# Varying a nanobody against MJECL20

The target is MJECL20, an uncharacterized protein from Methanocaldococcus jannaschii.

Target sequence: MGKCRHNGEVSIFGVRPASFPYFPFNLMDRIGGFVILDELWLRRWCEIIEYPMKIPTLYVPIEDYGIPTVEDMDLIVDFIKYHVSNGREVVVSCIGGHGRTGTVLAIWAGLNGVENPIEYVRECYCECAVETEEQEEFVMEYLKKRL

Starting nanobody: QVQLVESGGALVQPGGSLRLSCAASGFTDEHVSGRWYRQAPGKEREWVAGIGFFLEYESYEDSVEGRFTISRDDARNTVYLQMNSLKPEDTAVYYCTKVVFTQTRIKPNRYWGQGTQVTVSS

Modelled complex:
Amino acid sequence: MGKCRHNGEVSIFGVRPASFPYFPFNLMDRIGGFVILDELWLRRWCEIIEYPMKIPTLYVPIEDYGIPTVEDMDLIVDFIKYHVSNGREVVVSCIGGHGRTGTVLAIWAGLNGVENPIEYVRECYCECAVETEEQEEFVMEYLKKRL
Amino acid sequence: QVQLVESGGALVQPGGSLRLSCAASGFTDEHVSGRWYRQAPGKEREWVAGIGFFLEYESYEDSVEGRFTISRDDARNTVYLQMNSLKPEDTAVYYCTKVVFTQTRIKPNRYWGQGTQVTVSS
């Protein structure tokens, strides 16, 4: 199960649905928000665990192998900052857990000072993270305008 | 109890400028946030620009970047949209919106203003 660490602290998680039964439920009381990037995962999440019904959840659907809009990425970042500023963690997930989740994680890493954020997420979360050239380009362009 | 009020919409000639305001009341945020959308007749509402509560930067839709500037005044709880080099295709009702996050709500609250008309015509 992947973690994205910044400044020596764990503040955001990537969760793959296929790895969900192994999610460390002992950390659920530290989770302040959940970002869900596709409808199938939202439905499965609600069916598998009652607890997400009590966790603030931001639903931003992104097509498989696609990228978010700039507006949606800004909303995701603002949501993550809100919960992190309140001392809580955020879980980001899509059904595959690689491309779309990896895109969000890489952007978050870069916004928090990681110099090679795509490489970082591939090393620290999942070697398959950020699956497409379009996703890589989106990460770099989004960060370029904000760093 | 909470309210967003847009103002500043007007009729202007191509190449002109306008400044829209979105005054927020009833929100407890220390820093003002907001997003601008627009809707032309017969078209879907589209995002224009945004500035978030925790974002230290502004974001723009491609067709307005370089011409429009979003800003905020925390003391007045107001978000502004400075629109320069206006084109006829910028004609629309402009809406401001605010998303409020909480630690307990599953879905964030989104609030909308009533809109202000911008018309760019020769």

The site is mostly helical. It combines the target's acidic E71, D74 and D78 with hydrophobic L75 and F79 and aromatic Y82, along with a strand at T57 and basic K145 and R146. Numbering runs sequentially along each chain, without an antibody scheme.

All structures and outcomes here are computed predictions, not measurements. Each variant makes one change to the incumbent, the best design so far, and is compared with it.

1. Y57D replaces a CDR2 tyrosine that hydrogen-bonds to target Y142 and rests against R146. The predicted effect is strongly negative. No reliable binding pose emerges, so contacts cannot explain the result, but a short carboxylate probably cannot fill the ring's place.

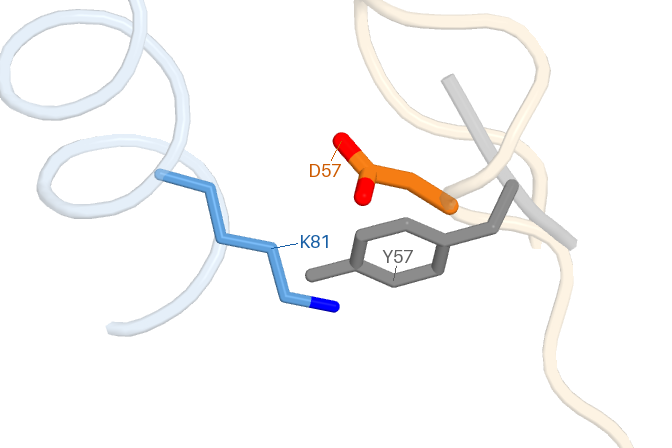
Y57D is shown near target K81, with the old side chain gray, the new one orange and target residues blue. Dashes in these pictures mark polar contacts in a single prediction; the discussion ignores those that don't recur across predictions.

2. F101I alters a CDR3 residue that lies against target L75, D78, F79 and Y82, its backbone hydrogen-bonding to Y82. This has a large negative predicted effect. The model cannot place the variant with confidence. Isoleucine is hydrophobic too, so the patch may need the breadth of a flat ring.

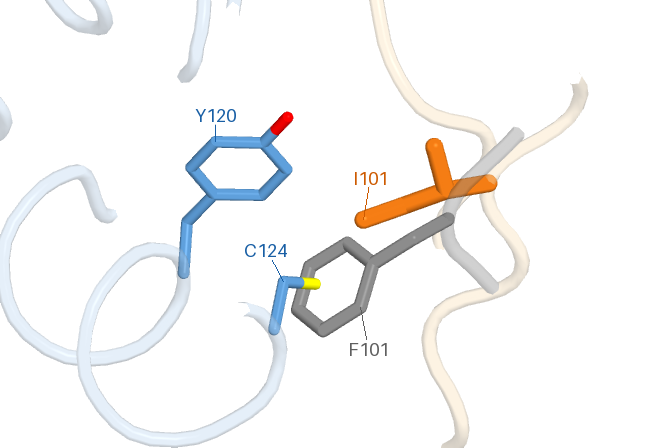
F101I is shown with target Y120 and C124.

3. F53K puts lysine at a CDR2 position whose backbone hydrogen-bonds to target D78. The predicted effect is neutral, and the incumbent stays. The bond survives, plausibly because it needs no particular side chain, while packing elsewhere is both gained and lost.

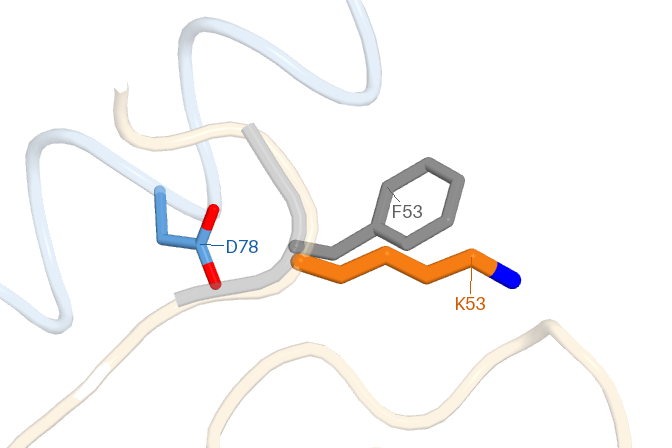
F53K is shown with target D78.

4. R105T shortens a CDR3 arginine that only grazes target P56. The predicted effect is positive, making this variant the incumbent. Threonine merely brushes target T57, so direct contacts do not explain the gain. A compact, uncharged residue may suit the loop better.

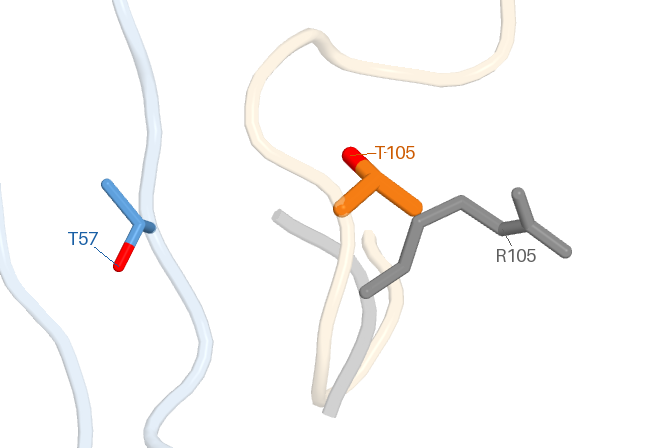
R105T is shown with target T57.

5. R110N replaces a CDR3 arginine that forms a salt bridge with target E71. The prediction hardly moves, and the change is not kept. Asparagine makes no lasting contact, but binder R35 gains a salt bridge with target D72 and a hydrogen bond to the E71 backbone, which may compensate.

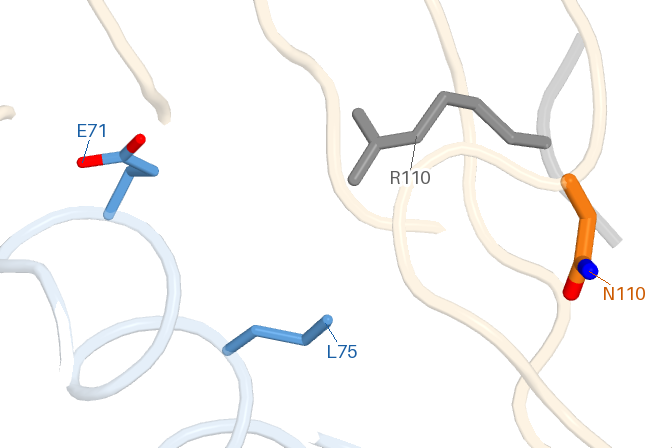
R110N is shown with target E71 and L75.

6. T102S removes a methyl group from a CDR3 residue in faint contact with target P56. With a neutral predicted effect, the incumbent stands. Serine skims target P56, Y82 and H83, suggesting a peripheral position where the methyl matters little.

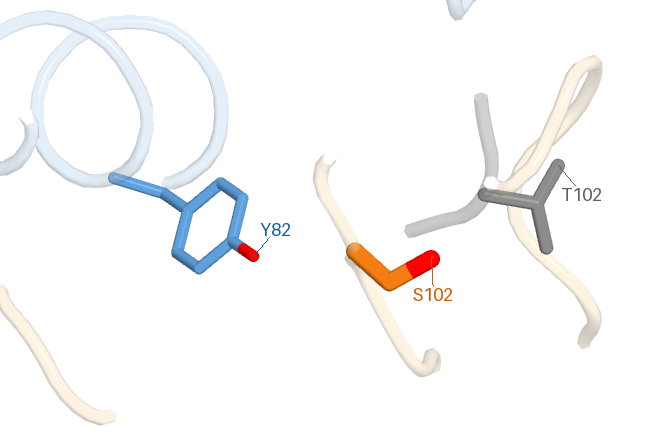
T102S is shown with target Y82.

7. Y57E puts glutamate in place of the CDR2 tyrosine, which in the incumbent hydrogen-bonds to target Y142 and leans on Y142 and R146. The predicted effect is sharply negative. No dependable pose results. Glutamate reaches farther than aspartate, but length apparently cannot substitute for the ring.

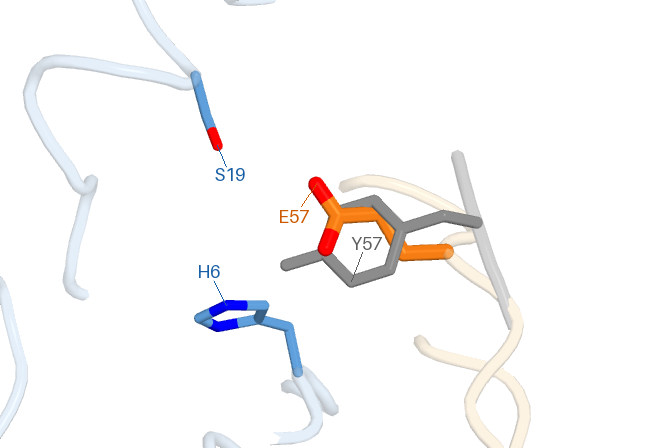
Y57E is shown with target H6 and S19.

8. G52R adds a long, cationic side chain to a CDR2 glycine that just reaches target D78. The prediction turns heavily negative, and the binder's placement becomes uncertain. Despite the acid nearby, there may be no room for arginine, or the loop may need glycine's backbone freedom.

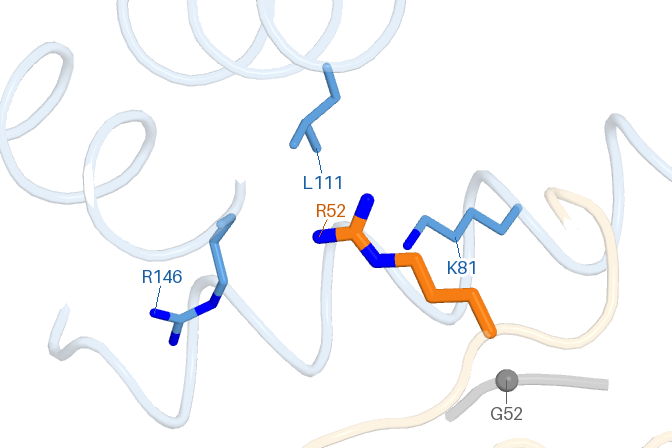
G52R is shown with target K81, L111 and R146.

9. Y57R swaps the tyrosine beside target Y142 and R146 for a basic residue. The predicted effect is strongly negative, again without a trustworthy pose. Since both charges fare badly, losing the uncharged aromatic side chain is a likelier cause than repulsion alone.

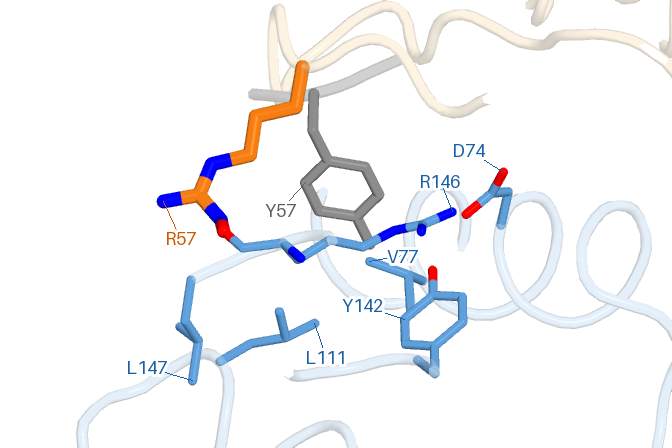
Y57R is shown with target D74, V77, Y142 and R146.

10. I106V trims a CDR3 residue that, in the incumbent, touches target L42 and shares a backbone hydrogen bond with Y59. A slightly positive predicted effect makes this the new incumbent. Valine meets target P52 and pairs its backbone with T57, while binder P108 loses its packing against target L58. The smaller side chain may let the loop settle differently along the strand.

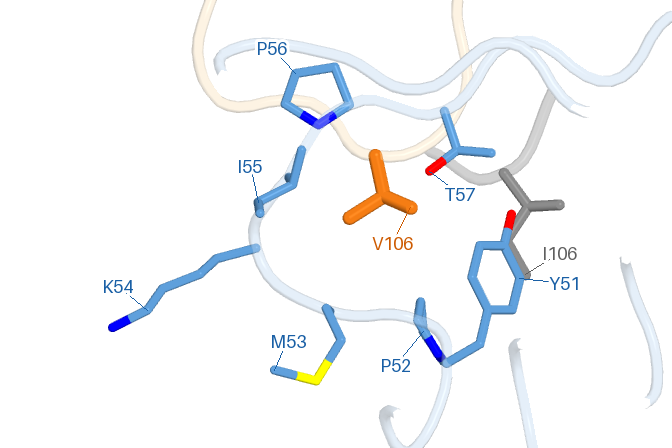
I106V is shown with the target stretch from Y51 to T57.

11. S33Y enlarges a CDR1 serine that has no consistent target contact. The predicted effect is negative by a wide margin. Tyrosine does reach target D74, L75 and D78, but binder Y37 loses its packing against target E71, as does binder Y57 against target Y142. The ring probably makes its contacts by displacing useful ones.

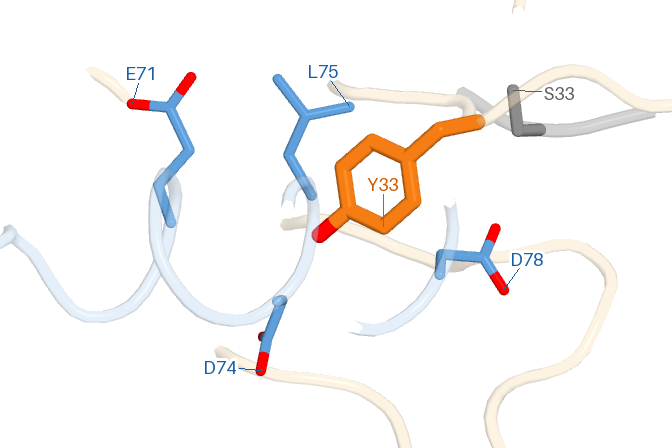
S33Y is shown with target E71, D74, L75 and D78.

12. Q103V replaces a CDR3 glutamine that lies against target Y82 and N86, hydrogen-bonding to N86 and, through its backbone, to Y82. The result is a large negative predicted effect. Valine only brushes target K54, I55, P56 and R88, and binder V106 loses its backbone bond to target T57. Valine seems to lack the necessary reach and polarity.

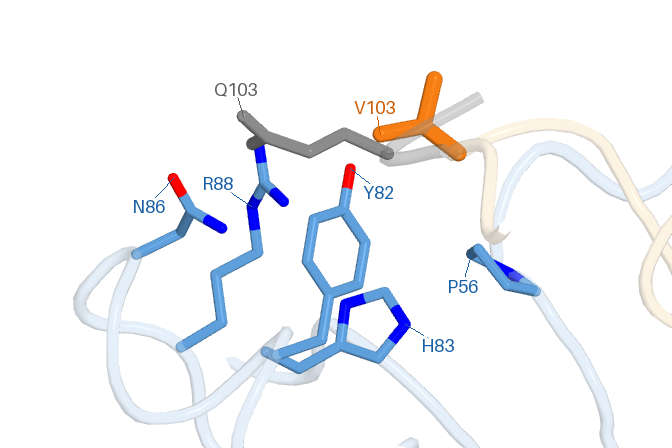
Q103V is shown with target P56, Y82, H83, N86 and R88.

13. Q103S exchanges the same glutamine, with its bonds to target Y82 and N86, for a small polar residue. Here the predicted effect is negative. Serine pairs its backbone with target I55 instead, and binder F101 loses packing against target D78 and Y82. Polarity without length appears insufficient.

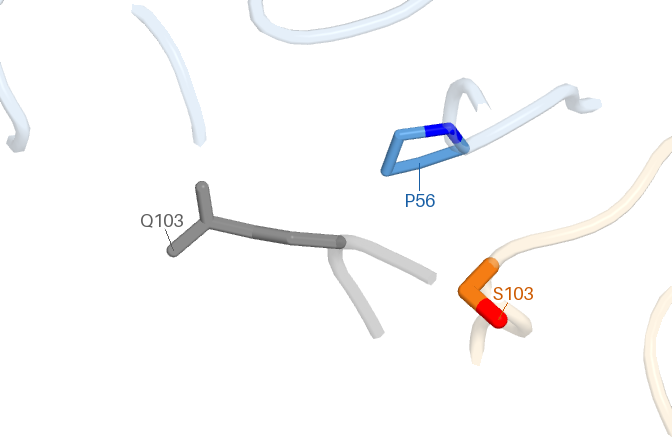
Q103S is shown with target P56.

14. H31F makes a CDR1 position with no stable target contact more hydrophobic. The predicted effect is slightly positive, and the change joins the incumbent. Phenylalanine makes no steady contact either, so its influence is presumably indirect. Binder V32, S33 and R35 gain contacts with target Y82, D78 and L75 respectively, while binder F53 and F54 give up backbone bonds to target D78.

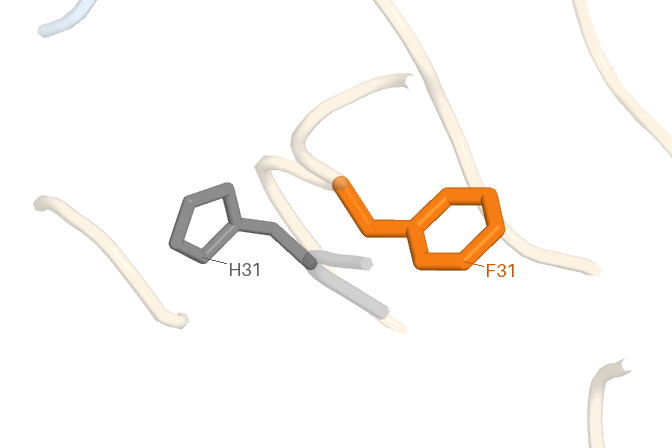
H31F is shown with no target residue close enough to draw.

15. P108N replaces a CDR3 proline in light contact with target T57 and L58. Its predicted effect is strongly negative. Asparagine holds no contact, the pose shifts, and binder V32 and S33 lose their new interactions. Proline's rigid ring may matter chiefly for shaping the loop.

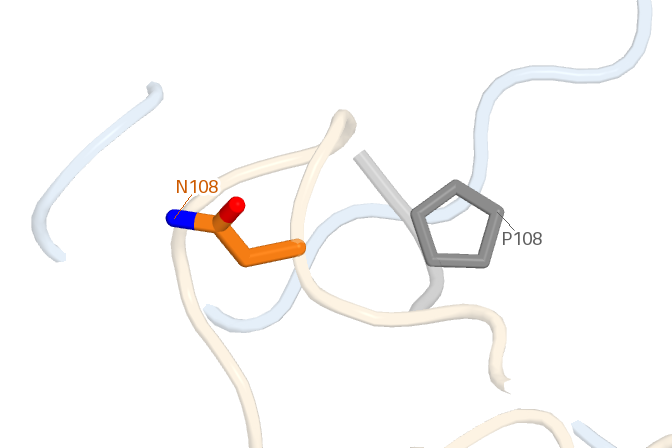
P108N is shown with no target residue close enough to draw.

16. S33Y is applied to the newer incumbent, where the serine hydrogen-bonds to target D78. The predicted effect is markedly negative, and this time no convincing pose forms. Bulk is the likely problem, since tyrosine does badly whether or not there is a serine bond to lose.

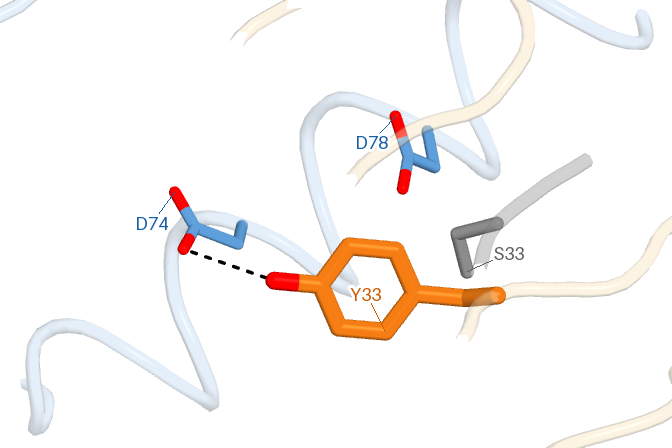
S33Y is shown with target D74 and D78.

17. T104L puts leucine at a CDR3 position that grazes target P56. The predicted effect is negligible, so threonine stays. Leucine finds no lasting partner, suggesting that its extra hydrophobic surface goes unused.

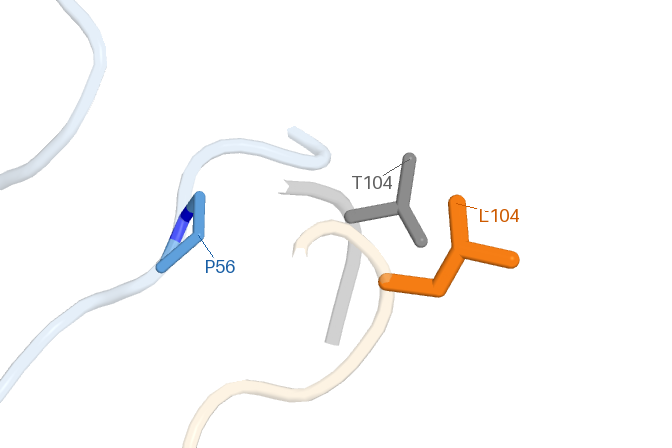
T104L is shown with target P56.

18. V32R replaces the CDR1 valine resting on target Y82. A strongly negative predicted effect follows. Arginine makes no steady contact, the binder moves, and target D78 loses both its hydrogen bond with binder S33 and its salt bridge with binder R35. A long, charged side chain probably cannot fit where the compact valine sits.

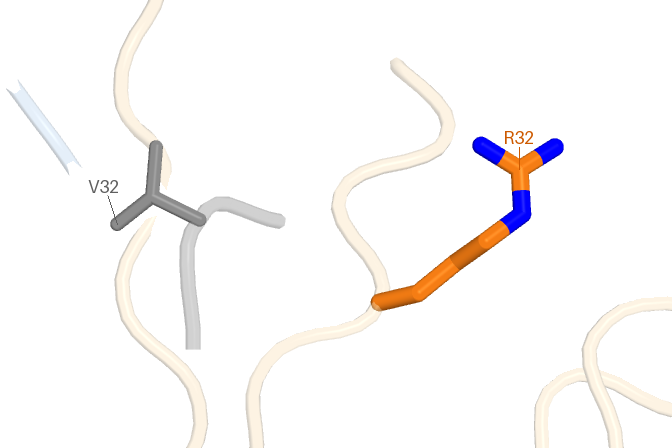
V32R is shown with no target residue close enough to draw.

The best design carries H31F, R105T and I106V. Their combined predicted effect relative to the start is strongly positive, although confidence in the modelled interface is only moderate.

Final nanobody: QVQLVESGGALVQPGGSLRLSCAASGFTDEFVSGRWYRQAPGKEREWVAGIGFFLEYESYEDSVEGRFTISRDDARNTVYLQMNSLKPEDTAVYYCTKVVFTQTTVKPNRYWGQGTQVTVSS

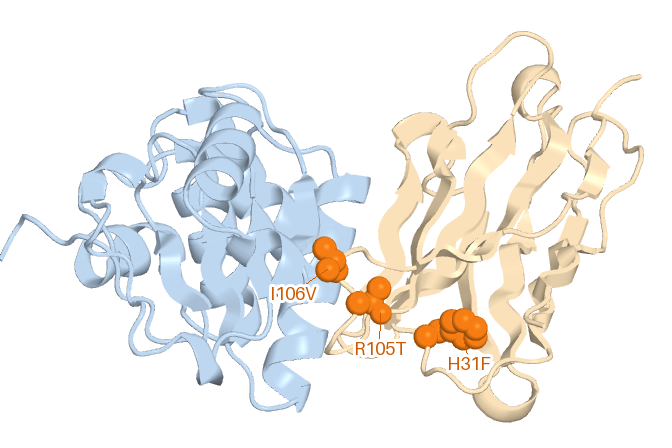
The final complex is shown with the target pale blue, the binder pale orange and the changed side chains as orange spheres.

The predictions favor keeping aromatic residues at binder positions 57 and 101. In the final model, F101 covers target L75, D78, F79 and Y82, while Y57 lies against target D74, D78 and R146. Target Y82 also meets binder V32, F54 and Q103, with a compact hydrophobic residue apparently preferred at 32 and a long polar one at 103.

The target's acids take polar partners from the binder: Y37 for E71, S59 for D74, and S33, R35 and Y57 for D78. Binder V106 adds a backbone bond to target T57.

The predicted gains come from around this core: phenylalanine at binder position 31, threonine at 105 and valine at 106. The models favor avoiding charge at 57, bulk at 33 and 52, arginine at 32, shorter side chains at 103, and loss of the ring at 101 or the proline at 108.